Shaping a minibinder against a Rap1a immunity protein domain

An arginine projects from a helix of the target, a Rap1a immunity protein domain-containing protein from Rhodobacterales, beside a stretch of nonpolar residues and a neighboring loop. The binder facing this site is a 91-residue minibinder. All structures and binding outcomes here come from a model's predictions, and none has been measured.

Target sequence: MTVYQLLGALGDTAERGDVGNYLRGIIRKELASETPAFCPQDGQGRVDATALRDFALAKAPATADQKDMAARAVIIGYLEREYPCR

Starting binder sequence: MSELDEIYEGSGRRLIFKDEGKEYILEVENTDPWLMYSEEEYKESLKSLVKNPELRNILKKAAESPDERVKNALKKIEDKFGVKIKVKKLN

The predicted pose of the binder on its target:
């Protein structure tokens, strides 16, 4: 999934379930790794959809950049900011 | 296919709609453990559901006489919109 696709899906009420599944898959895989990029406390992490969308737009403001950028990288970058490991 | 008479916004994540002289109350809960939307965005999802005649008809049947086909159809809507839906007939 690209950032372009992520931004479209976050704005579409009928795609919210699929975006949630995609996000949870990324989070689950990263938290199971030896050195997770983000560290929520006691399983109390949340992703505000508006904040994620704003973060993605800040990282990829031009449509060409959005189409060439992996959504996974932006999601992990957002979570690193919100839930830093010390 | 019925026509939607009226929509009223309720408190929180609730919506009341009238269709063919009958009233229904609709409420949603977020089921995603991570991804969350604002209350306004959840209400927008409710309005979108009710304005779609096919989805509205599924909601009405779920409130009146749910069978396995209606329950499965509602589950597909819930999965697509990322919510749990509660619907009741008021009259």
């Amino acid at each position: 999934m690209t950032v372009y696709q992520l931004l479209g899906a976050l704005g579409d009420t009928a795609e919210r379930g699929d975006v949630g599944n995609y996000l949870r898959g990324i989070i689950r895989k990263e938290l199971a790794s030896e050195t997770p990029a983000f560290c929520p406390q006691d399983g109390q992490g949340r992703v505000d959809a508006t904040a994620l969308r704003d973060f993605a737009l800040a990282k990829a403001p031009a449509t060409a950049d959005q189409k060439d950028m992996a959504a996974r990288a932006v999601i992990i970058g957002y979570l690193e900011r919100e839930y830093p490991c010390r | 296919m019925s026509e939607l008479d009226e929509i009223y916004e309720g408190s929180g994540r609730r919506l009341i709609f009238k269709d063919e002289g009958k009233e229904y109350i609709l409420e949603v809960e977020n089921t995603d453990p991570w991804l969350m939307y604002s209350e306004e965005e959840y209400k927008e999802s409710l309005k979108s559901l009710v304005k779609n005649p096919e989805l509205r008809n599924i909601l009405k049947k779920a409130a009146e006489s749910p069978d396995e086909r209606v329950k499965n159809a509602l589950k597909k809507i819930e999965d697509k919109f990322g919510v749990k839906i509660k619907v009741k007939k008021l009259n």

That arginine is target R16, which initially meets binder Y37, E41 and S45. The binder loop from D32 to Y37 runs across the site, while K80 and F81, on the binder's third helix, touch target T13, A14 and G17. Every mutation is in the binder and is compared with the best design so far, at first the starting design.

Trial 1. What do P33->E and L35->H do in the loop?

Result: The pair is predicted to weaken binding greatly, and the model cannot place the variant with confidence. Binder P33 rested against target R24, and L35 against target V19, L23 and A49. A polar histidine may suit that nonpolar patch poorly, and losing proline may loosen the loop, but these effects cannot be separated.

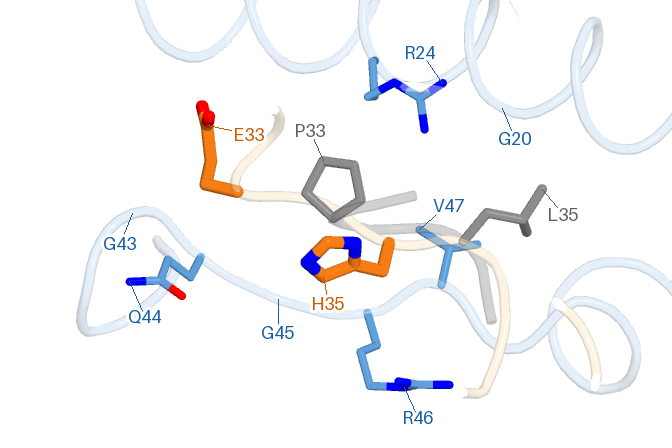
Mutations P33->E and L35->H near target G20, R24 and V47, with old side chains gray, new ones orange and target residues blue. Each close-up shows one of several predicted models, with close polar atoms joined by dashes; the text goes by what most predictions agree on, which may be fewer bonds.

Trial 2. How does the binder fare with D32->S and Y37->I?

Result: It is far less likely to bind, by the model, and its position is uncertain. Serine cannot make the salt bridge from binder D32 to target R24, and isoleucine lacks the ring that lay against target R16 and A49. Either loss could be responsible.

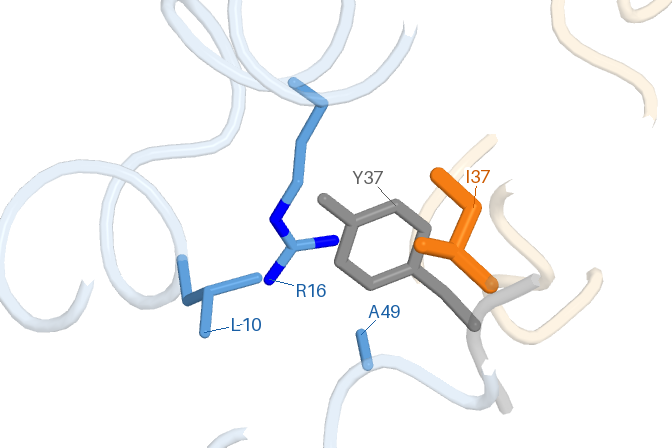
Y37->I beside target L10, R16 and A49.

Trial 3. What follows from M36->E, in the same loop?

Result: Predicted binding is improved, and the mutation is carried forward. Methionine's contact with target R46 goes, but the backbone hydrogen bonds to target V47 and A49 remain. Elsewhere, binder E44 gains a salt bridge to target R16, S48 a hydrogen bond to target T13, and K80 a backbone bond to target R16. The benefit may come from a small resettling of the interface.

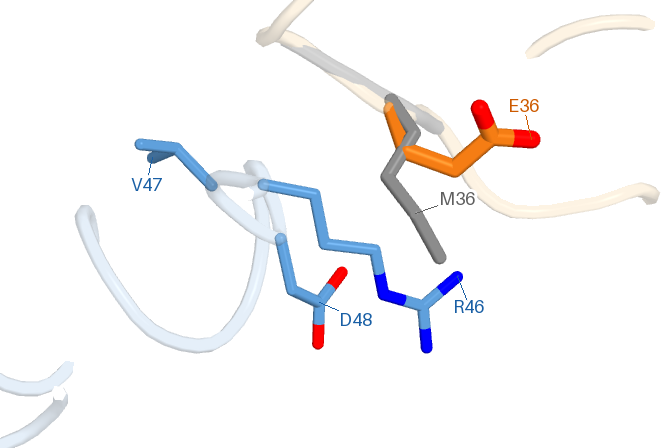
M36->E beside target R46, V47 and D48.

Trial 4. What about Y37->H together with S48->D, in the first helix?

Result: The variant is predicted to bind much more weakly. Histidine still touches target R16 and A49, and aspartate keeps the hydrogen bond to target T13. Other contacts shift: binder W34 leaves target R46, and K80 trades its backbone bond to target R16 for a salt bridge to target D18. These changes do not clearly explain so large a drop.

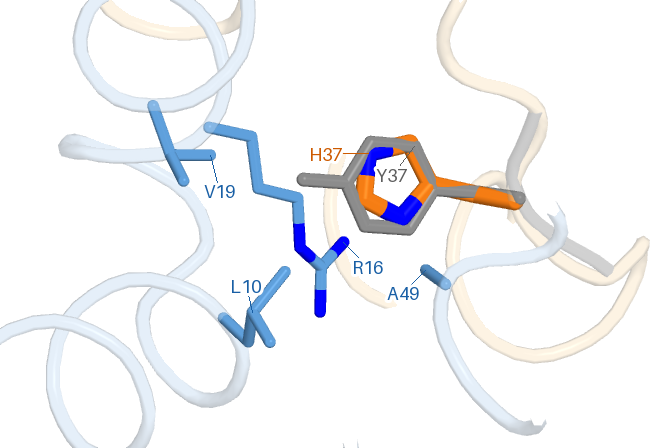
Y37->H among target L10, R16, V19 and A49.

Trial 5. What happens when E44->R reverses a charge in the first helix?

Result: This is expected to reduce affinity sharply. A salt bridge to target R16 gives way to neighboring positive charges, which probably repel. Binder S48 also loses its bond to target T13, and a new salt bridge from binder E36 to target R46 does not compensate.

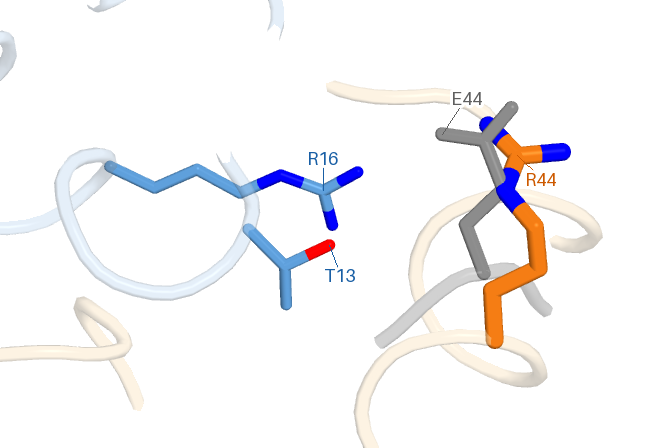
E44->R near target T13 and R16.

Trial 6. How does the loop respond to L35->F?

Result: Predicted binding is greatly reduced, with no reliable placement on the target. Leucine nestled among target V19, L23, V47 and A49. Phenylalanine is also nonpolar, so its larger, flat ring is the likely difficulty.

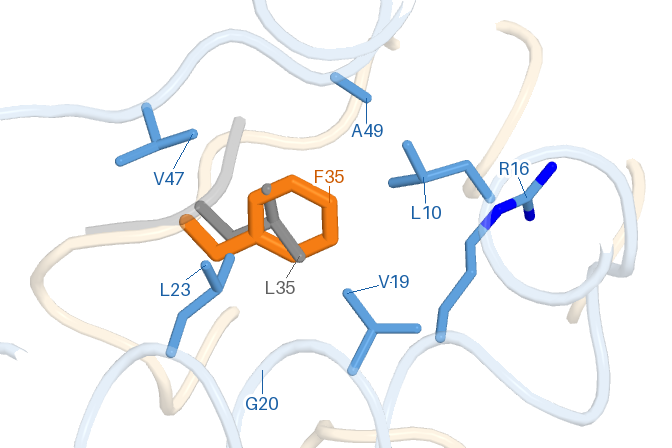
L35->F amid target V19, G20, L23, V47 and A49.

Trial 7. What is the effect of Y42->H in the first helix?

Result: The model makes binding far less likely and settles on no dependable arrangement. Binder Y42 only grazed target R16, so its contacts do not explain this. It may help support the binder's own shape.

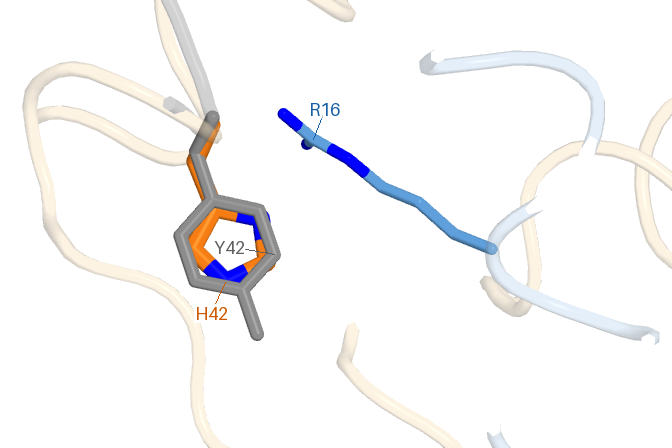
Y42->H near target R16.

Trial 8. What does K80->D do in the third helix?

Result: It is predicted to weaken binding severely, leaving the complex uncertain. Binder K80 bonded to target R16 and G17 through its backbone, which aspartate could also do. Aspartate is a poorer helix former, however, and might be repelled by nearby target D18.

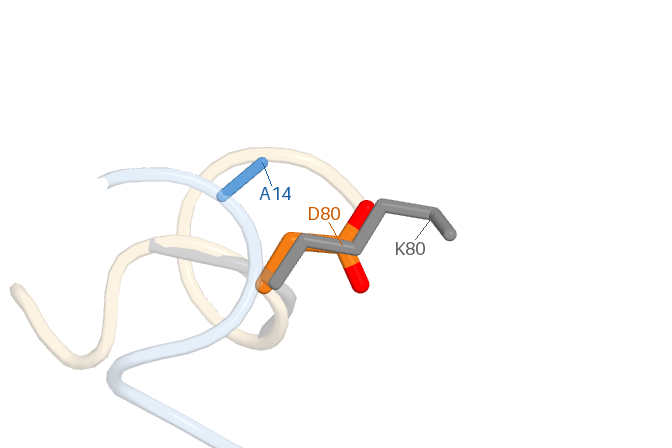
K80->D near target A14.

Trial 9. How does Y37->V fare?

Result: Expected affinity falls steeply, and the model is unsure where the binder sits. This time position 37 changes alone. A short, branched valine probably cannot cover target R16 and A49 as the tyrosine ring did.

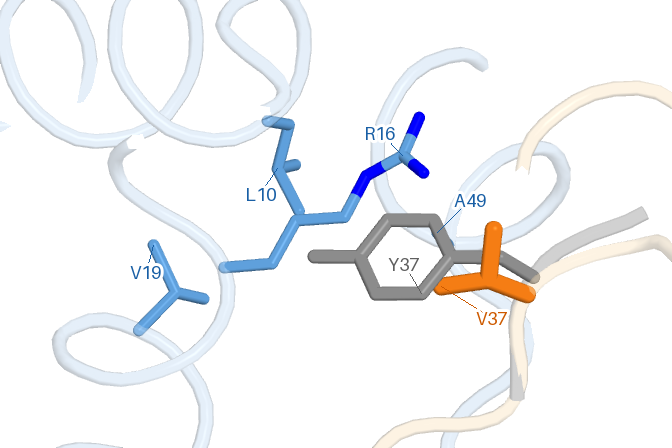
Y37->V among target L10, R16, V19 and A49.

Trial 10. What comes of F81->L in the third helix?

Result: The design is predicted to bind far more weakly, without a trustworthy placement. Phenylalanine lay against target T13 and A14. Leucine keeps the nonpolar character, which suggests that a flat ring matters on this helix surface.

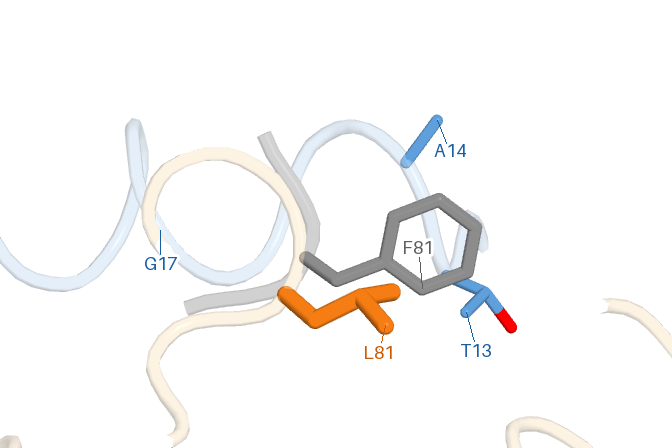
F81->L beside target T13, A14 and G17.

Trial 11. What does E36->V change in the loop?

Result: It is predicted to strengthen binding greatly, and valine is carried forward. The backbone bonds to target V47 and A49 persist, valine touches target R46, and binder W34 now reaches target Y83. Valine favors an extended backbone and may steady this pairing, though the contacts alone hardly account for the size of the gain.

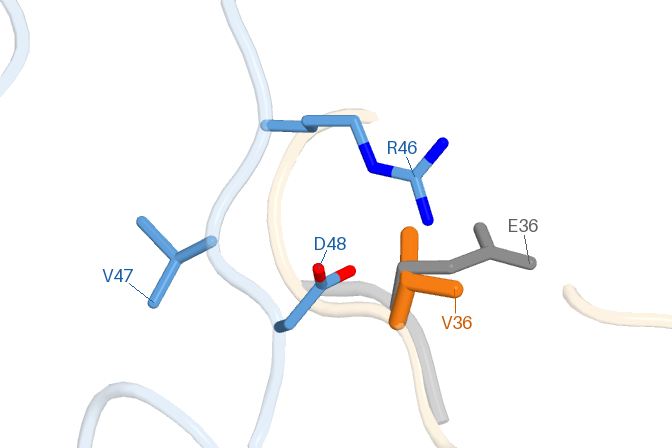
E36->V beside target R46, V47 and D48.

Trial 12. With V36 in place, what does E44->R do?

Result: Predicted binding is again much reduced. As before, arginine brings a like charge close to target R16, and binder S48 loses its bond to target T13. The repeat supports repulsion as the cause.

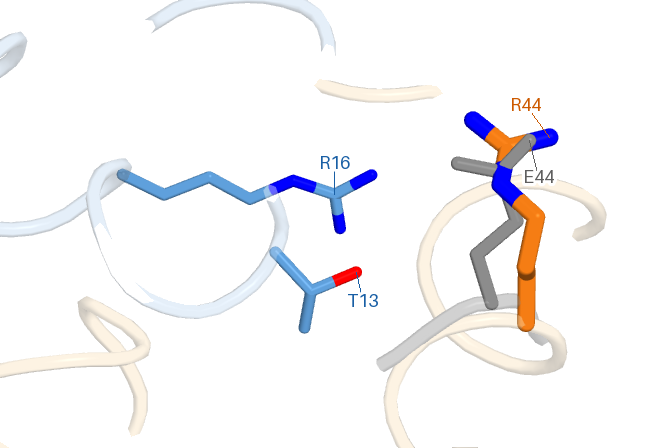
E44->R alongside target T13 and R16.

Trial 13. What happens with W34->V and Y37->A together?

Result: Binding becomes far less likely, by the model, which finds no convincing arrangement. Tryptophan spread across target I27, P40, Q44 to V47, L79 and Y83, while tyrosine covered target L10, R16 and A49. Small side chains presumably leave these surfaces bare, though neither mutation's share is known.

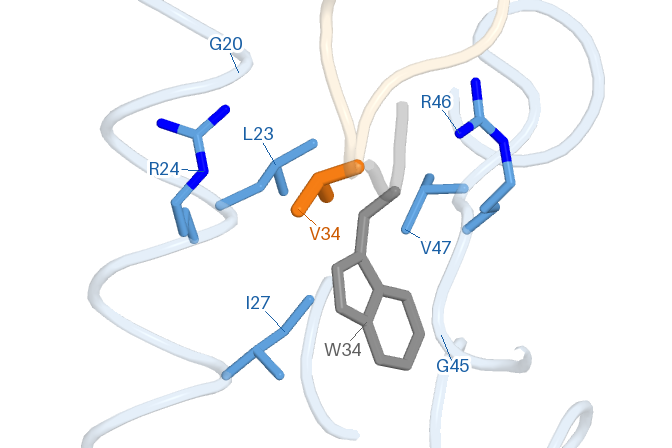
W34->V near target L23, R24, I27 and G45 to V47.

Trial 14. What about E41->S in the first helix with F81->H in the third?

Result: The pair is expected to enhance affinity, and both mutations are carried forward. Serine keeps the backbone hydrogen bond to target R16 and adds another bond to it, giving up glutamate's bond to target T50. Histidine keeps a ring against target T13 and A14 and adds hydrogen bonds with target T13 and R16.

Nearby, binder Y42 settles against target R16, while E44 exchanges its salt bridge for contact with target T13, which binder S45 and S48 leave. That salt bridge thus appears dispensable. The new hydrogen bonds may explain the gain, but neither mutation can be credited alone.

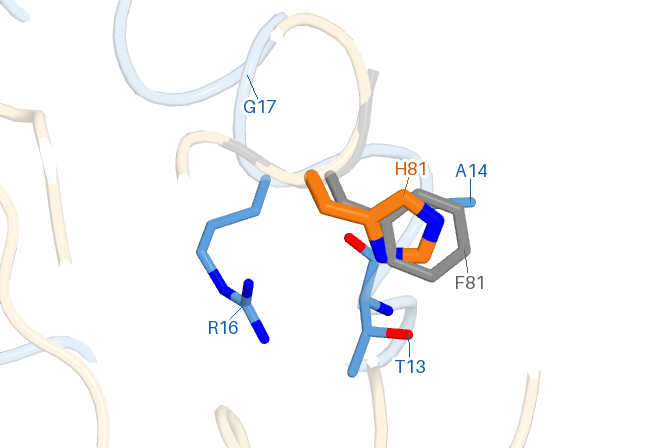
F81->H beside target T13, A14, R16 and G17.

Trial 15. How does Y37->D fare beside the target's arginine?

Result: Predicted binding drops sharply, and the binder's position is in doubt. Aspartate could in principle pair with target R16, but tyrosine also covered nonpolar target L10 and A49. Opposite charge seems a poor substitute for that coverage.

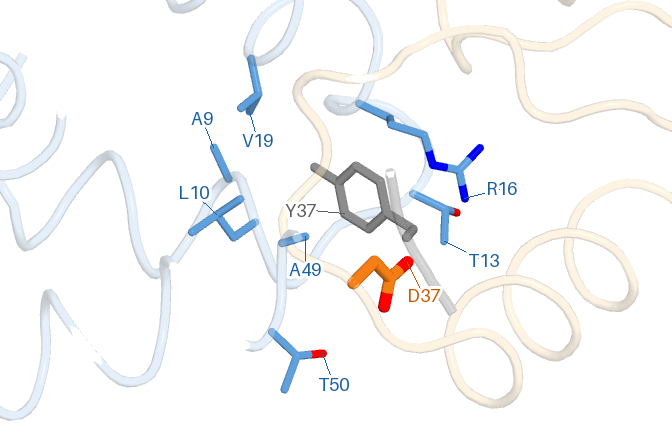
Y37->D, overlaid on the earlier design's pose, near target L10, R16, V19 and A49.

Trial 16. What does V36->F do in the loop?

Result: Predicted binding is essentially unchanged, so valine stays. The backbone bonds to target V47 and A49 hold. Phenylalanine touches target R46, which valine no longer does in the best design so far, and binder K80 meets target A14. This position seems to work mainly through its backbone, with room for different side chains.

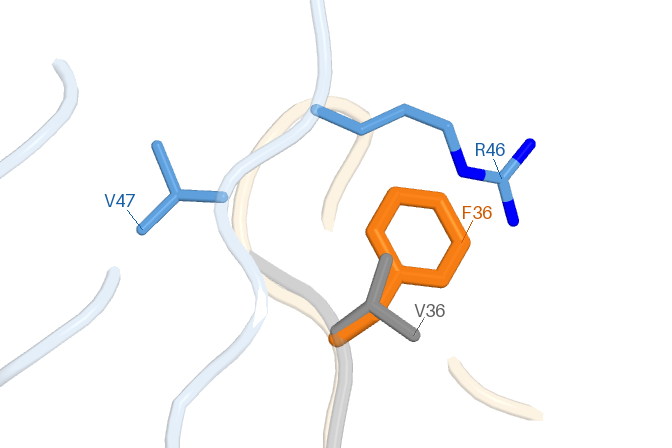
V36->F beside target R46 and V47.

Trial 17. What follows from lengthening a loop side chain with D32->E?

Result: The variant is predicted to bind more weakly. Glutamate keeps the salt bridge to target R24 but loses aspartate's close packing against it. The shorter side chain probably fits the spacing better.

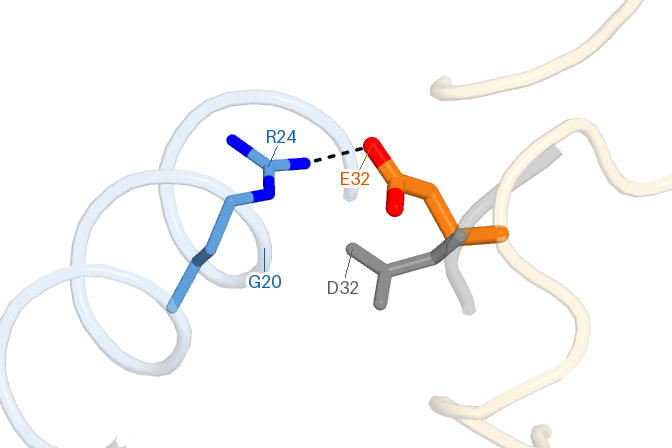
D32->E near target G20 and R24.

Trial 18. How does Y37->L compare?

Result: It is expected to reduce affinity greatly, and no placement is convincing. Leucine is nonpolar and fairly large, yet apparently cannot replace tyrosine against target L10, R16 and A49. Like the other substitutions here, it points to a need for a broad aromatic side chain.

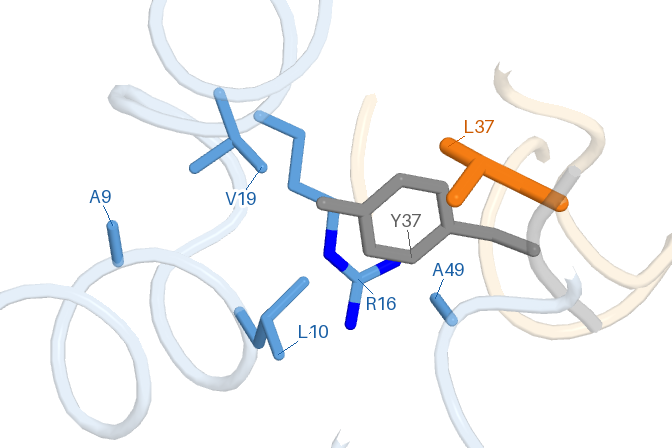
Y37->L among target A9, L10, R16, V19 and A49.

The best design overall comes from trial 14 and differs from the start by M36->V, E41->S and F81->H. It is predicted to bind much more tightly, with a confidently modelled interface.

Final binder sequence: MSELDEIYEGSGRRLIFKDEGKEYILEVENTDPWLVYSEESYKESLKSLVKNPELRNILKKAAESPDERVKNALKKIEDKHGVKIKVKKLN

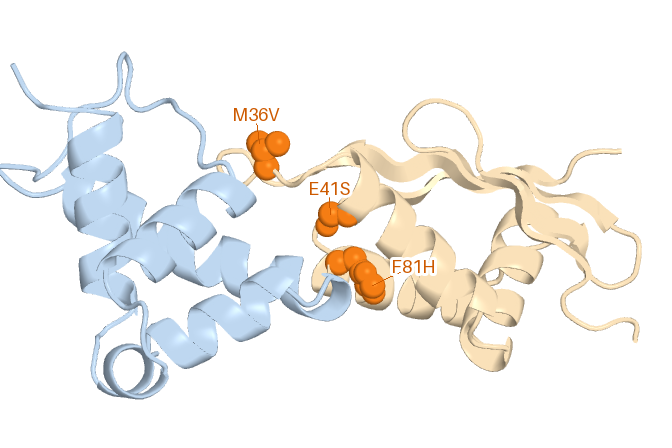
The whole final complex, with the target pale blue, the binder pale orange and side chains that differ from the start as orange spheres.

The predictions favor a binder loop whose backbone pairs with target V47 and A49, with valine or phenylalanine at position 36. Around it, they favor leucine at 35 in the nonpolar patch, tyrosine at 37 over target L10, R16 and A49, and aspartate at 32 against target R24. Binder W34 covers a broad surface, although it was never changed alone.

Along the target helix bearing T13 and R16, the model prefers a ring at binder position 81 and hydrogen bonding partners, supplied jointly by S41 and H81, with Y42 and K80 retained. It disfavors a positive charge at binder position 44, aspartate at 80, a bulky ring at 35, and smaller or nonaromatic replacements for Y37.